# Nanobody mutations against an Activator of Hsp90 ATPase homologue 1/2-like domain

The target is an Activator of Hsp90 ATPase homologue 1/2-like C-terminal domain-containing protein from Actinomycetota.

Target sequence: MTTPTGEIIRTGQGAALRFEREYAFPPDEVWSALTTPERAGRWLGELSVTGDTARLVLGDTPDEIAELRVVACDRPYRIEVLWTFPGAAPTHLLVTLAPAAADRTALVLVHTFPALEPAHLPGYGCGWQHYLDALGAHLAGAPLPDWADYYPALLEPWRALVPSGG

Starting nanobody, numbered sequentially along the chain: QVQLQESGGGLVQAGGSLRLSCAASGRTDRIRIMGWFRQAPGKEREFVAAVDVKTGSTYNADSVKGRFTISRDNAKNTVSLQMNSLKPEDTAVYYCAAFRIRFGSPGENDYWGQGTQVTVSS

A model of the two together, with the target as the first chain:
Amino acid sequence: MTTPTGEIIRTGQGAALRFEREYAFPPDEVWSALTTPERAGRWLGELSVTGDTARLVLGDTPDEIAELRVVACDRPYRIEVLWTFPGAAPTHLLVTLAPAAADRTALVLVHTFPALEPAHLPGYGCGWQHYLDALGAHLAGAPLPDWADYYPALLEPWRALVPSGG
Amino acid sequence: QVQLQESGGGLVQAGGSLRLSCAASGRTDRIRIMGWFRQAPGKEREFVAAVDVKTGSTYNADSVKGRFTISRDNAKNTVSLQMNSLKPEDTAVYYCAAFRIRFGSPGENDYWGQGTQVTVSS
Repeated sequence: MTTPTGEIIRTGQGAALRFEREYAFPPDEVWSALTTPERAGRWLGELSVTGDTARLVLGDTPDEIAELRVVACDRPYRIEVLWTFPGAAPTHLLVTLAPAAADRTALVLVHTFPALEPAHLPGYGCGWQHYLDALGAHLAGAPLPDWADYYPALLEPWRALVPSGG
Repeated sequence: QVQLQESGGGLVQAGGSLRLSCAASGRTDRIRIMGWFRQAPGKEREFVAAVDVKTGSTYNADSVKGRFTISRDNAKNTVSLQMNSLKPEDTAVYYCAAFRIRFGSPGENDYWGQGTQVTVSS
């Protein structure tokens, strides 16, 4: 039985979605999987980079095209992007990598939303949980996870984590 | 738009079986997941079972594993839920649901039927 493996934290008028992961690969290898378009295409989506901007066409939902703008980058340890789906407010995505044990990486992902969005936060929760497991599968050369284990099975559990009182 | 029509609910004695069916119509080309939820009086709606209509992978809630089987017929855009070894605790309104997987962009991503009552008597 899968359960939510992240958390939702109130941030004033909005919320932050936070995940922690550990991968059995060094930081440069994890960074390559996150940032190289050919690799990202195997677990996340089609990434097209131009300077400090990128377009990400999500592989399993190709009508979802995120516009990304790099705000800060310290390769291979930290990247901050503005993440915008057209029609929605910009959001902030922070990914940090740190060496854990030999040949292991601790990843923290924080996706921050300017408003508490009970209708959308559970979908982001399910989606990032799936894609971070997919990152691990890609790194290991294993089959990608099955969406049916995440969506819709985890929607109600993730919704229960959305802070009340808006 | 997607419309869902459930059928097959009813009254059954404990230990019995029922088969629910759900037909999807309309713009179904983007539906990735179909499944069943249920809601008993005074309780939160809970997940029962789902199938990925593209791959055929299925997932059942722990409370129904071994007793319920979800299946699909992609040619007819239908899913069925075979419910065996029914218990009084399975009494609920059962809702068919269909989902576009949506990561976070705006837009409608789930569709729900009107529900069908299943009542399991002692």

Every structure and binding outcome here is predicted, not measured.

## Round 1

How does binding shift, if at all, when p.Ile33Leu and p.Gly104Ala are made in the starting nanobody, the first reference?

Result: Predicted binding shifts sharply downward, and the reference stays. In CDR1, Ile33 rests against the target's Pro152, while the backbone of Gly104 in CDR3 hydrogen-bonds to the target's Glu64. The variant cannot be placed reliably. Alanine may restrict a loop that needs glycine's flexibility, but either mutation could be responsible.

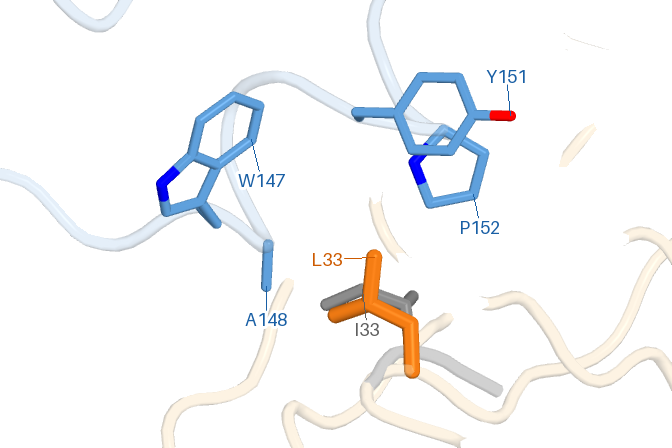
The p.Ile33Leu site, with the old side chain gray, the new one orange, and target residues Trp147, Ala148, Tyr151 and Pro152 blue. Throughout, dashed lines are the polar contacts of just the one model drawn; the text counts only contacts that most of the models share.

## Round 2

If p.Phe99Arg and p.Phe103Trp were made, would binding suffer?

Result: Yes, it is predicted to suffer badly. Both CDR3 phenylalanines occupy largely nonpolar target surfaces: Phe99 meets Tyr151, Pro152 and Leu155, and Phe103 sits among Leu58, Trp83, Phe85, Tyr124, Gly127, Trp128 and Tyr131. No convincing complex forms in the model. Charge at the first site or extra bulk in the pocket could explain this.

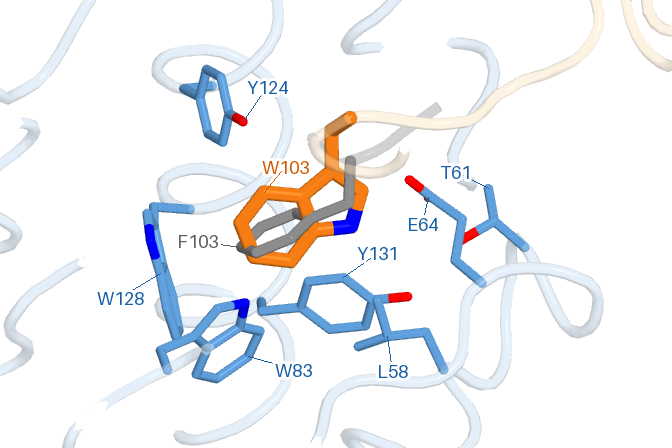
The p.Phe103Trp site with target residues including Leu58, Trp83, Tyr124, Trp128 and Tyr131.

## Round 3

Do p.Ala50Asp and p.Ser57Trp favour or disfavour binding?

Result: They strongly disfavour predicted binding. In CDR2, Ala50 touches the target's Pro152 and Ser57 hydrogen-bonds to the target's Asp146. The variant has no dependable binding position. Burying a carboxylate against proline is probably costly, although tryptophan's share of the loss is unknown.

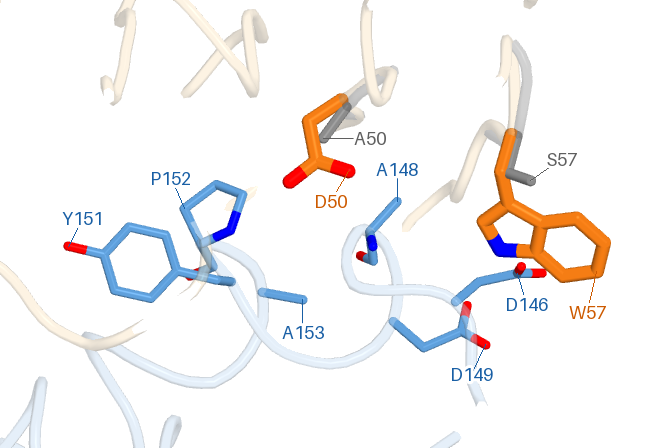
The p.Ala50Asp and p.Ser57Trp variant laid onto the earlier pose, near target Asp146, Asp149 and Pro152.

## Round 4

Suppose someone swapped in p.Ile101Val and p.Pro106Thr. Would that be an upgrade?

Result: No, the prediction is more of a wash, so neither is kept. In CDR3, Ile101 contacts the target's Thr61, Trp147 and Tyr151, whereas valine lies against Asp63 and Glu64. Pro106 rests on the target's Gly87 and Ala88, while threonine only grazes Pro86, Ala88 and His120. The binder's Gly104 and Asn109 also lose hydrogen bonds. The contacts do not explain why these losses cost so little.

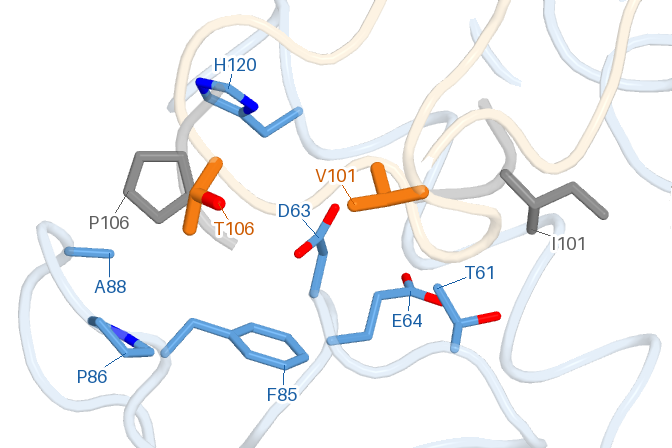
The p.Ile101Val and p.Pro106Thr sites with target residues including Asp63, Glu64, Ala88 and His120.

## Round 5

Assess whether p.Arg100Tyr and p.Ser105Trp damage binding.

Result: They do; predicted binding suffers. Arg100 in CDR3 forms a salt bridge with the target's Asp63, and tyrosine finds no lasting partner. Trp105 lies against the target's Phe85 and Pro86 but gives up serine's hydrogen bonds to Glu64. The binder's Asn109 also loses its bond to the target's Tyr151. Aromatic bulk seems a poor exchange for polar pairing along this acidic stretch.

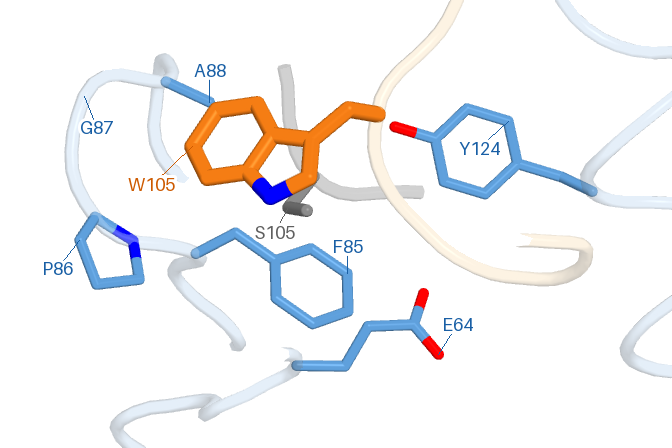
The p.Ser105Trp site with target residues including Glu64, Phe85 and Pro86.

## Round 6

Is the variant with p.Phe99Arg alone a stronger binder than the reference?

Result: No, it is predicted to be far weaker. Without the phenylalanine covering the target's Tyr151, Pro152 and Leu155, no trustworthy pose emerges. This patch probably needs a nonpolar partner and cannot compensate a buried charge. The mutation is enough to account for round 2, leaving the effect of p.Phe103Trp unknown.

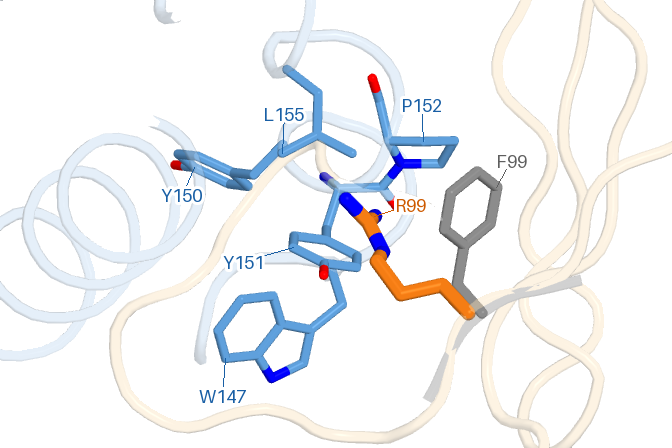
The p.Phe99Arg variant laid onto the earlier pose, near target Tyr151, Pro152 and Leu155.

## Round 7

How does binding shift, if at all, with p.Tyr59Thr and p.Ile101Pro?

Result: Predicted binding shifts upward, and this variant becomes the reference. Tyr59 in CDR2 lies against the target's Ala148, Asp149 and Ala153, while the shorter threonine hydrogen-bonds to Asp149 and the Ala148 backbone. Pro101 keeps isoleucine's contacts with the target's Trp147 and Tyr151, though not Thr61. The binder's Arg32 gains a bond to the backbone of the target's Asp60. New hydrogen bonds and a stiffer CDR3 may both contribute.

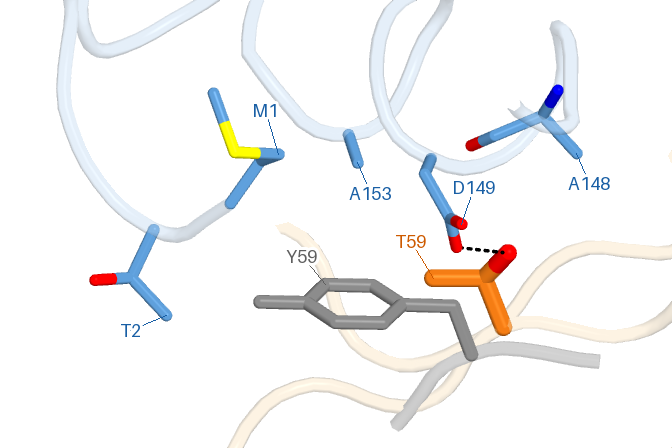
The p.Tyr59Thr site with target residues including Ala148, Asp149 and Ala153.

## Round 8

If p.Phe103Ile and p.Pro106Thr were made, would binding suffer?

Result: No, it is expected to improve, and both join the reference. Ile103 stays in the target's pocket against Phe85, Tyr124, Gly127, Trp128 and Tyr131, giving up phenylalanine's contacts with Leu58 and Trp83. Thr106 meets the target's Ala119 and His120 instead of Gly87 and Ala88. The binder's Asp110 gains a hydrogen bond to the target's Tyr151, while Arg102 loses its salt bridge to the target's Asp63. CDR3 may settle into a better fit, but neither mutation can be credited alone.

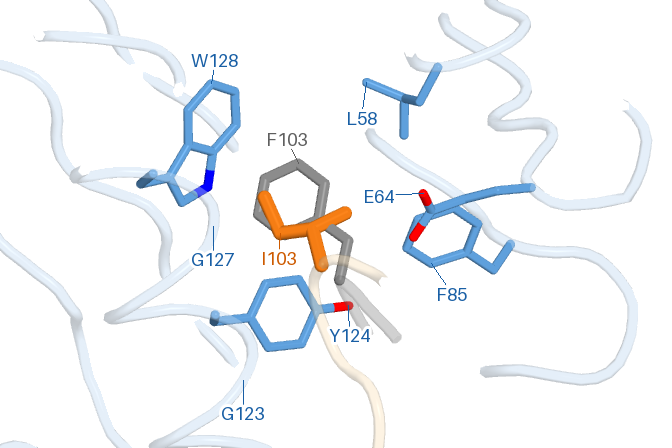
The p.Phe103Ile site with target residues including Phe85, Tyr124, Gly127 and Trp128.

## Round 9

Do p.Ala50Leu and p.Gly107Ser favour or disfavour binding?

Result: They heavily disfavour it in the prediction. Leu50 keeps alanine's contact with the target's Pro152 and adds Ala153, but the binder's Ile33 and Phe47 lose their hold on that proline. In CDR3, Gly107 brushes the target's Tyr151, and serine makes no consistent contact. Leucine may crowd out its neighbours, or serine may disturb the loop.

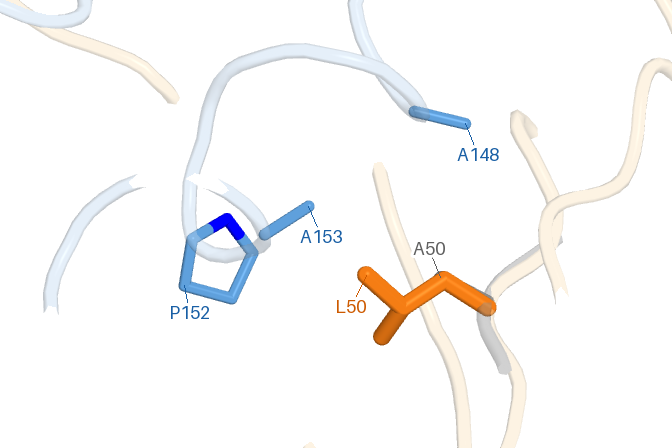
The p.Ala50Leu site with target Ala148, Pro152 and Ala153.

## Round 10

Would swapping in p.Gly104Leu and p.Gly107Leu be an upgrade?

Result: No, the model gives a large downgrade. Leu104 reaches the target's Trp83, Phe85 and Tyr124, and its backbone bonds to Glu64 where glycine's bonds to His120. Leu107 presses on the target's Tyr151 and Leu155. However, the binder shifts, and its Ile103, Thr106 and Asp110 each lose a contact. The glycines probably permit a loop shape worth more than the added hydrophobic surface.

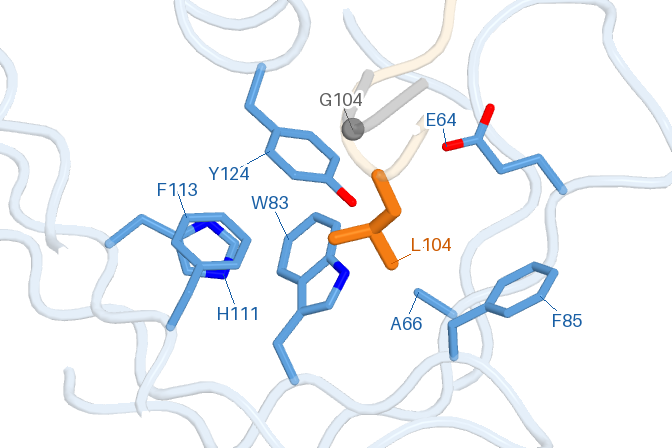
The p.Gly104Leu site with target residues including Glu64, Trp83, Phe85 and Tyr124.

## Round 11

Assess whether p.Ser57His and p.Thr106Leu damage binding.

Result: They don't; predicted binding is stable, and the reference stays. His57 trades serine's hydrogen bond to the target's Asp146 for one to Asp149 and touches both, while the binder's Thr55 picks up a bond to Asp146. Leu106 loses threonine's contacts with the target's Ala119 and His120. A gain in CDR2 may offset a loss in CDR3.

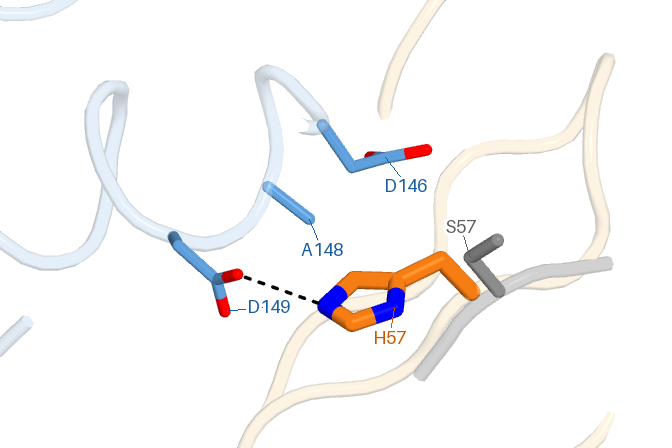
The p.Ser57His site with target Asp146, Ala148 and Asp149.

## Round 12

Is the p.Ile33Phe variant a stronger binder than the reference?

Result: No, it is predicted to be about equivalent and is not kept. Ile33 now touches the target's Trp147, Ala148 and Pro152, and phenylalanine exchanges Ala148 for Tyr151. The binder's Pro101 loses contact with the target's Trp147, among other gains and losses. The ring seems to fit, but may merely take over surface that its neighbours already cover.

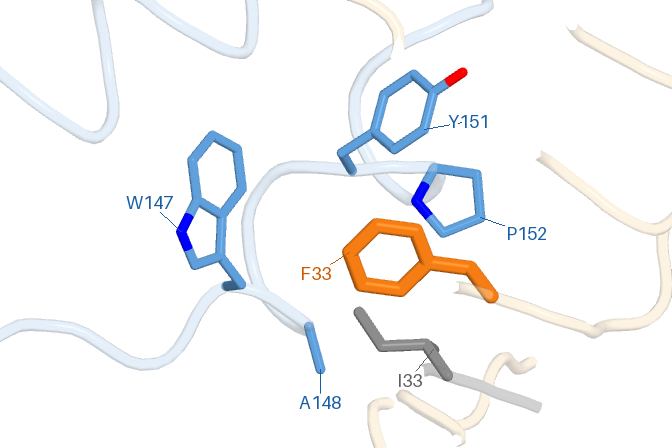
The p.Ile33Phe site with target Trp147, Ala148, Tyr151 and Pro152.

## Round 13

How does binding shift, if at all, with p.Thr59Tyr?

Result: Predicted binding falls steeply. Restoring tyrosine recovers contact with the target's Ala153 but removes the hydrogen bond to Asp149. The binder's Ile33 and Ala50 also come off the target's Pro152, suggesting that the ring props the surfaces apart. This single reversal shows that Thr59 matters in the current reference, and it stays.

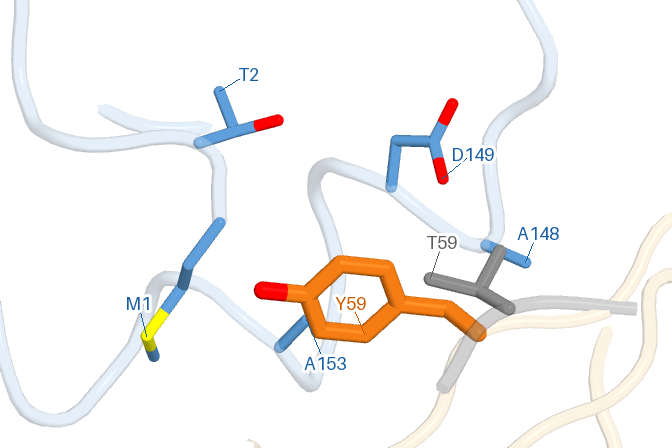
The p.Thr59Tyr site with target residues including Ala148, Asp149 and Ala153.

## Round 14

If p.Ser57Phe were made, would binding suffer?

Result: No, predicted binding improves, making this the new reference. Serine contacts only the target's Asp146, whereas phenylalanine spreads across Asp146, Ala148 and Asp149. The binder's Thr55 replaces the lost hydrogen bond to Asp146, and the binder's Asp52 moves close to that residue despite their like charges. Broader coverage of this edge probably outweighs the repulsion.

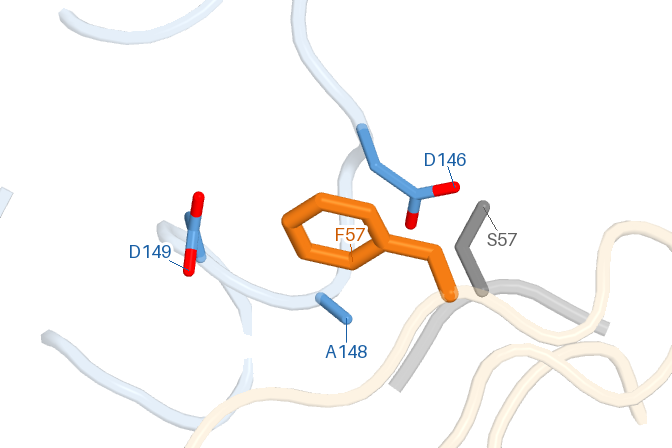
The p.Ser57Phe site with target Asp146, Ala148 and Asp149.

## Round 15

Do p.Thr55Asp and p.Ser105Phe favour or disfavour binding?

Result: They greatly disfavour modelled binding. Asp55 loses threonine's hydrogen bond to the target's Asp146, which plausibly repels it. Ser105 by now hydrogen-bonds to the target's Tyr151, and phenylalanine makes only a backbone bond to Tyr124. The binder shifts, pulling its Ile33 off the target's Trp147 and Ala148. Both mutations remove a useful hydroxyl, so either may be to blame.

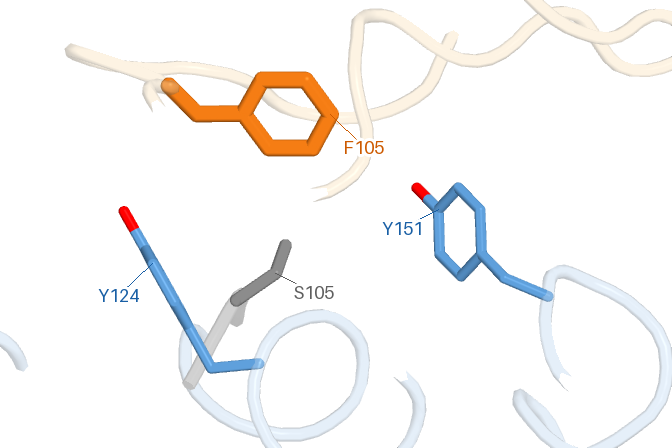
The p.Ser105Phe site near target Tyr124 and Tyr151, with the old binder laid onto the new pose.

## Round 16

Suppose p.Ile33Phe and p.Asp52Phe were swapped in together. Would that be an upgrade?

Result: No, a severe downgrade is predicted. Ile33 lies against the target's Trp147, Ala148 and Pro152, and Asp52 beside the target's Asp146. Although the like charges no longer meet, no credible pose results. Phe33 alone is tolerated in round 12, so suspicion falls on Phe52 or on crowding among the binder's rings at 33, 52 and 57.

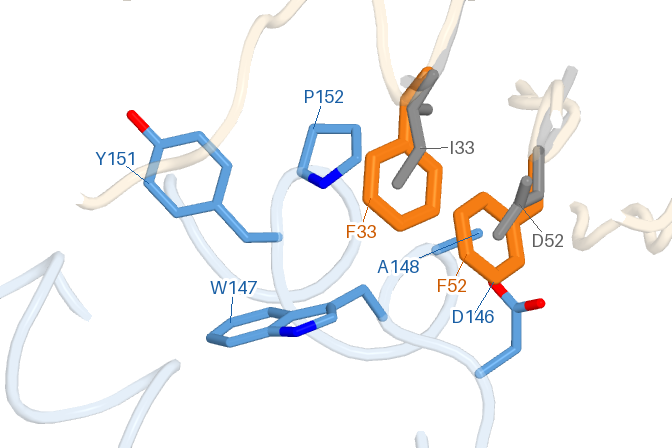
The p.Ile33Phe and p.Asp52Phe variant laid onto the earlier pose, near target Asp146, Trp147 and Pro152.

## Round 17

Assess whether p.Arg102Ser and p.Asp110His damage binding.

Result: They do; computed binding drops a long way. Arg102 rests against the target's Glu64, and serine hydrogen-bonds to it instead. His110 only skims the target's Tyr151, losing aspartate's hydrogen bond. The binder's Ser105 also loses its bond to Tyr151, and Gly104 its bonds to the target's His120 and Gly123. The pair appears to unravel a network that holds CDR3 in place.

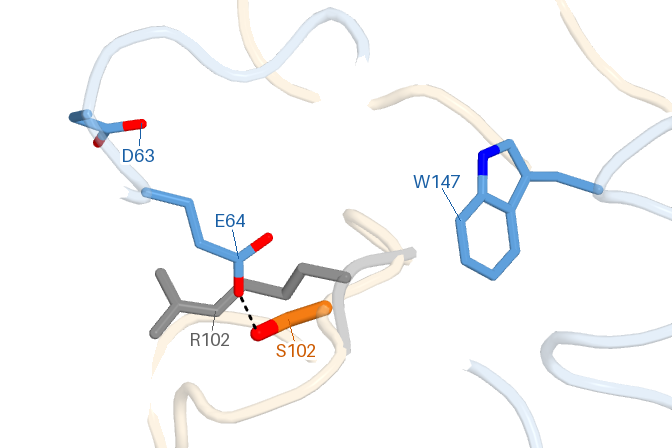
The p.Arg102Ser site with target Asp63, Glu64 and Trp147.

## Round 18

Is the variant with p.Asp52Ser and p.Phe57Lys a stronger binder than the reference?

Result: No, it is predicted to be weaker. Ser52 replaces the like-charge contact with a hydrogen bond to the target's Asp146, and Lys57 forms a salt bridge with the target's Asp149. Yet binder positions 57 and 59 both lose contact with the target's Ala148. The ring's coverage may be worth more than polar pairings that must compete with water.

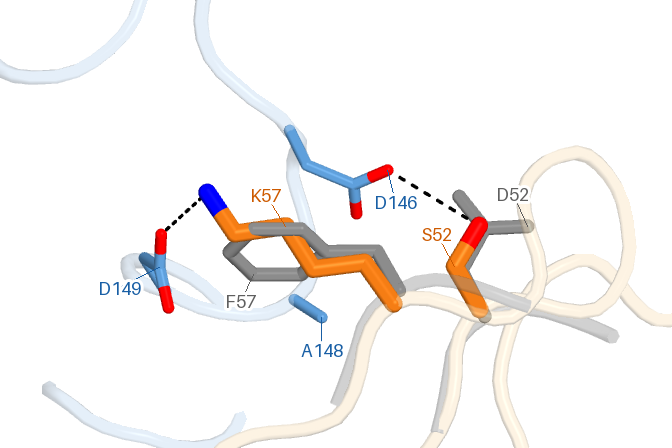
The p.Asp52Ser and p.Phe57Lys sites with target Asp146, Ala148 and Asp149.

## The final design

The best design is the reference from round 14. It carries p.Ser57Phe, p.Tyr59Thr, p.Ile101Pro, p.Phe103Ile and p.Pro106Thr, has a confidently modelled interface, and is predicted to bind far better than the starting nanobody.

Final sequence: QVQLQESGGGLVQAGGSLRLSCAASGRTDRIRIMGWFRQAPGKEREFVAAVDVKTGFTTNADSVKGRFTISRDNAKNTVSLQMNSLKPEDTAVYYCAAFRPRIGSTGENDYWGQGTQVTVSS

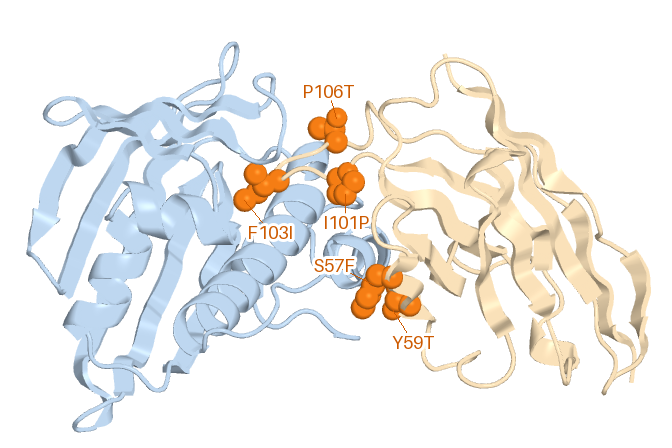
The final complex, with the target pale blue, the binder pale orange and side chains that differ from the start as orange spheres.

## What this target wants from a binder

The predictions favour nonpolar cover over the target's Trp147, Tyr151 and Pro152, supplied by the binder's Ile33, Phe37, Phe47, Ala50, Phe99 and Pro101. At the adjoining edge, formed by the target's Asp146, Ala148 and Asp149, they favour phenylalanine at binder position 57, flanked by small hydrogen-bonding threonines at 55 and 59.

In CDR3, they favour a hydrophobic side chain such as Ile103 in the target's pocket of Tyr124, Gly127, Trp128 and Tyr131, with Thr106 beside the target's His120. The binder's Ser105 and Asp110 supply hydrogen bonds to the target's Tyr151, and its Arg30 and Arg100 pair with the target's Asp63.

The clearest things to avoid in the binder are arginine at 99 and tyrosine at 59. With less certainty, since these mutations come in pairs, the predictions also disfavour enlarging Ala50, replacing Gly104 or Gly107, placing aromatics at 52 or 105, adding an acid at 55, and losing Arg100, Arg102 or Asp110. Extra contacts and better charge matching appear to help only when the neighbouring residues keep their fit.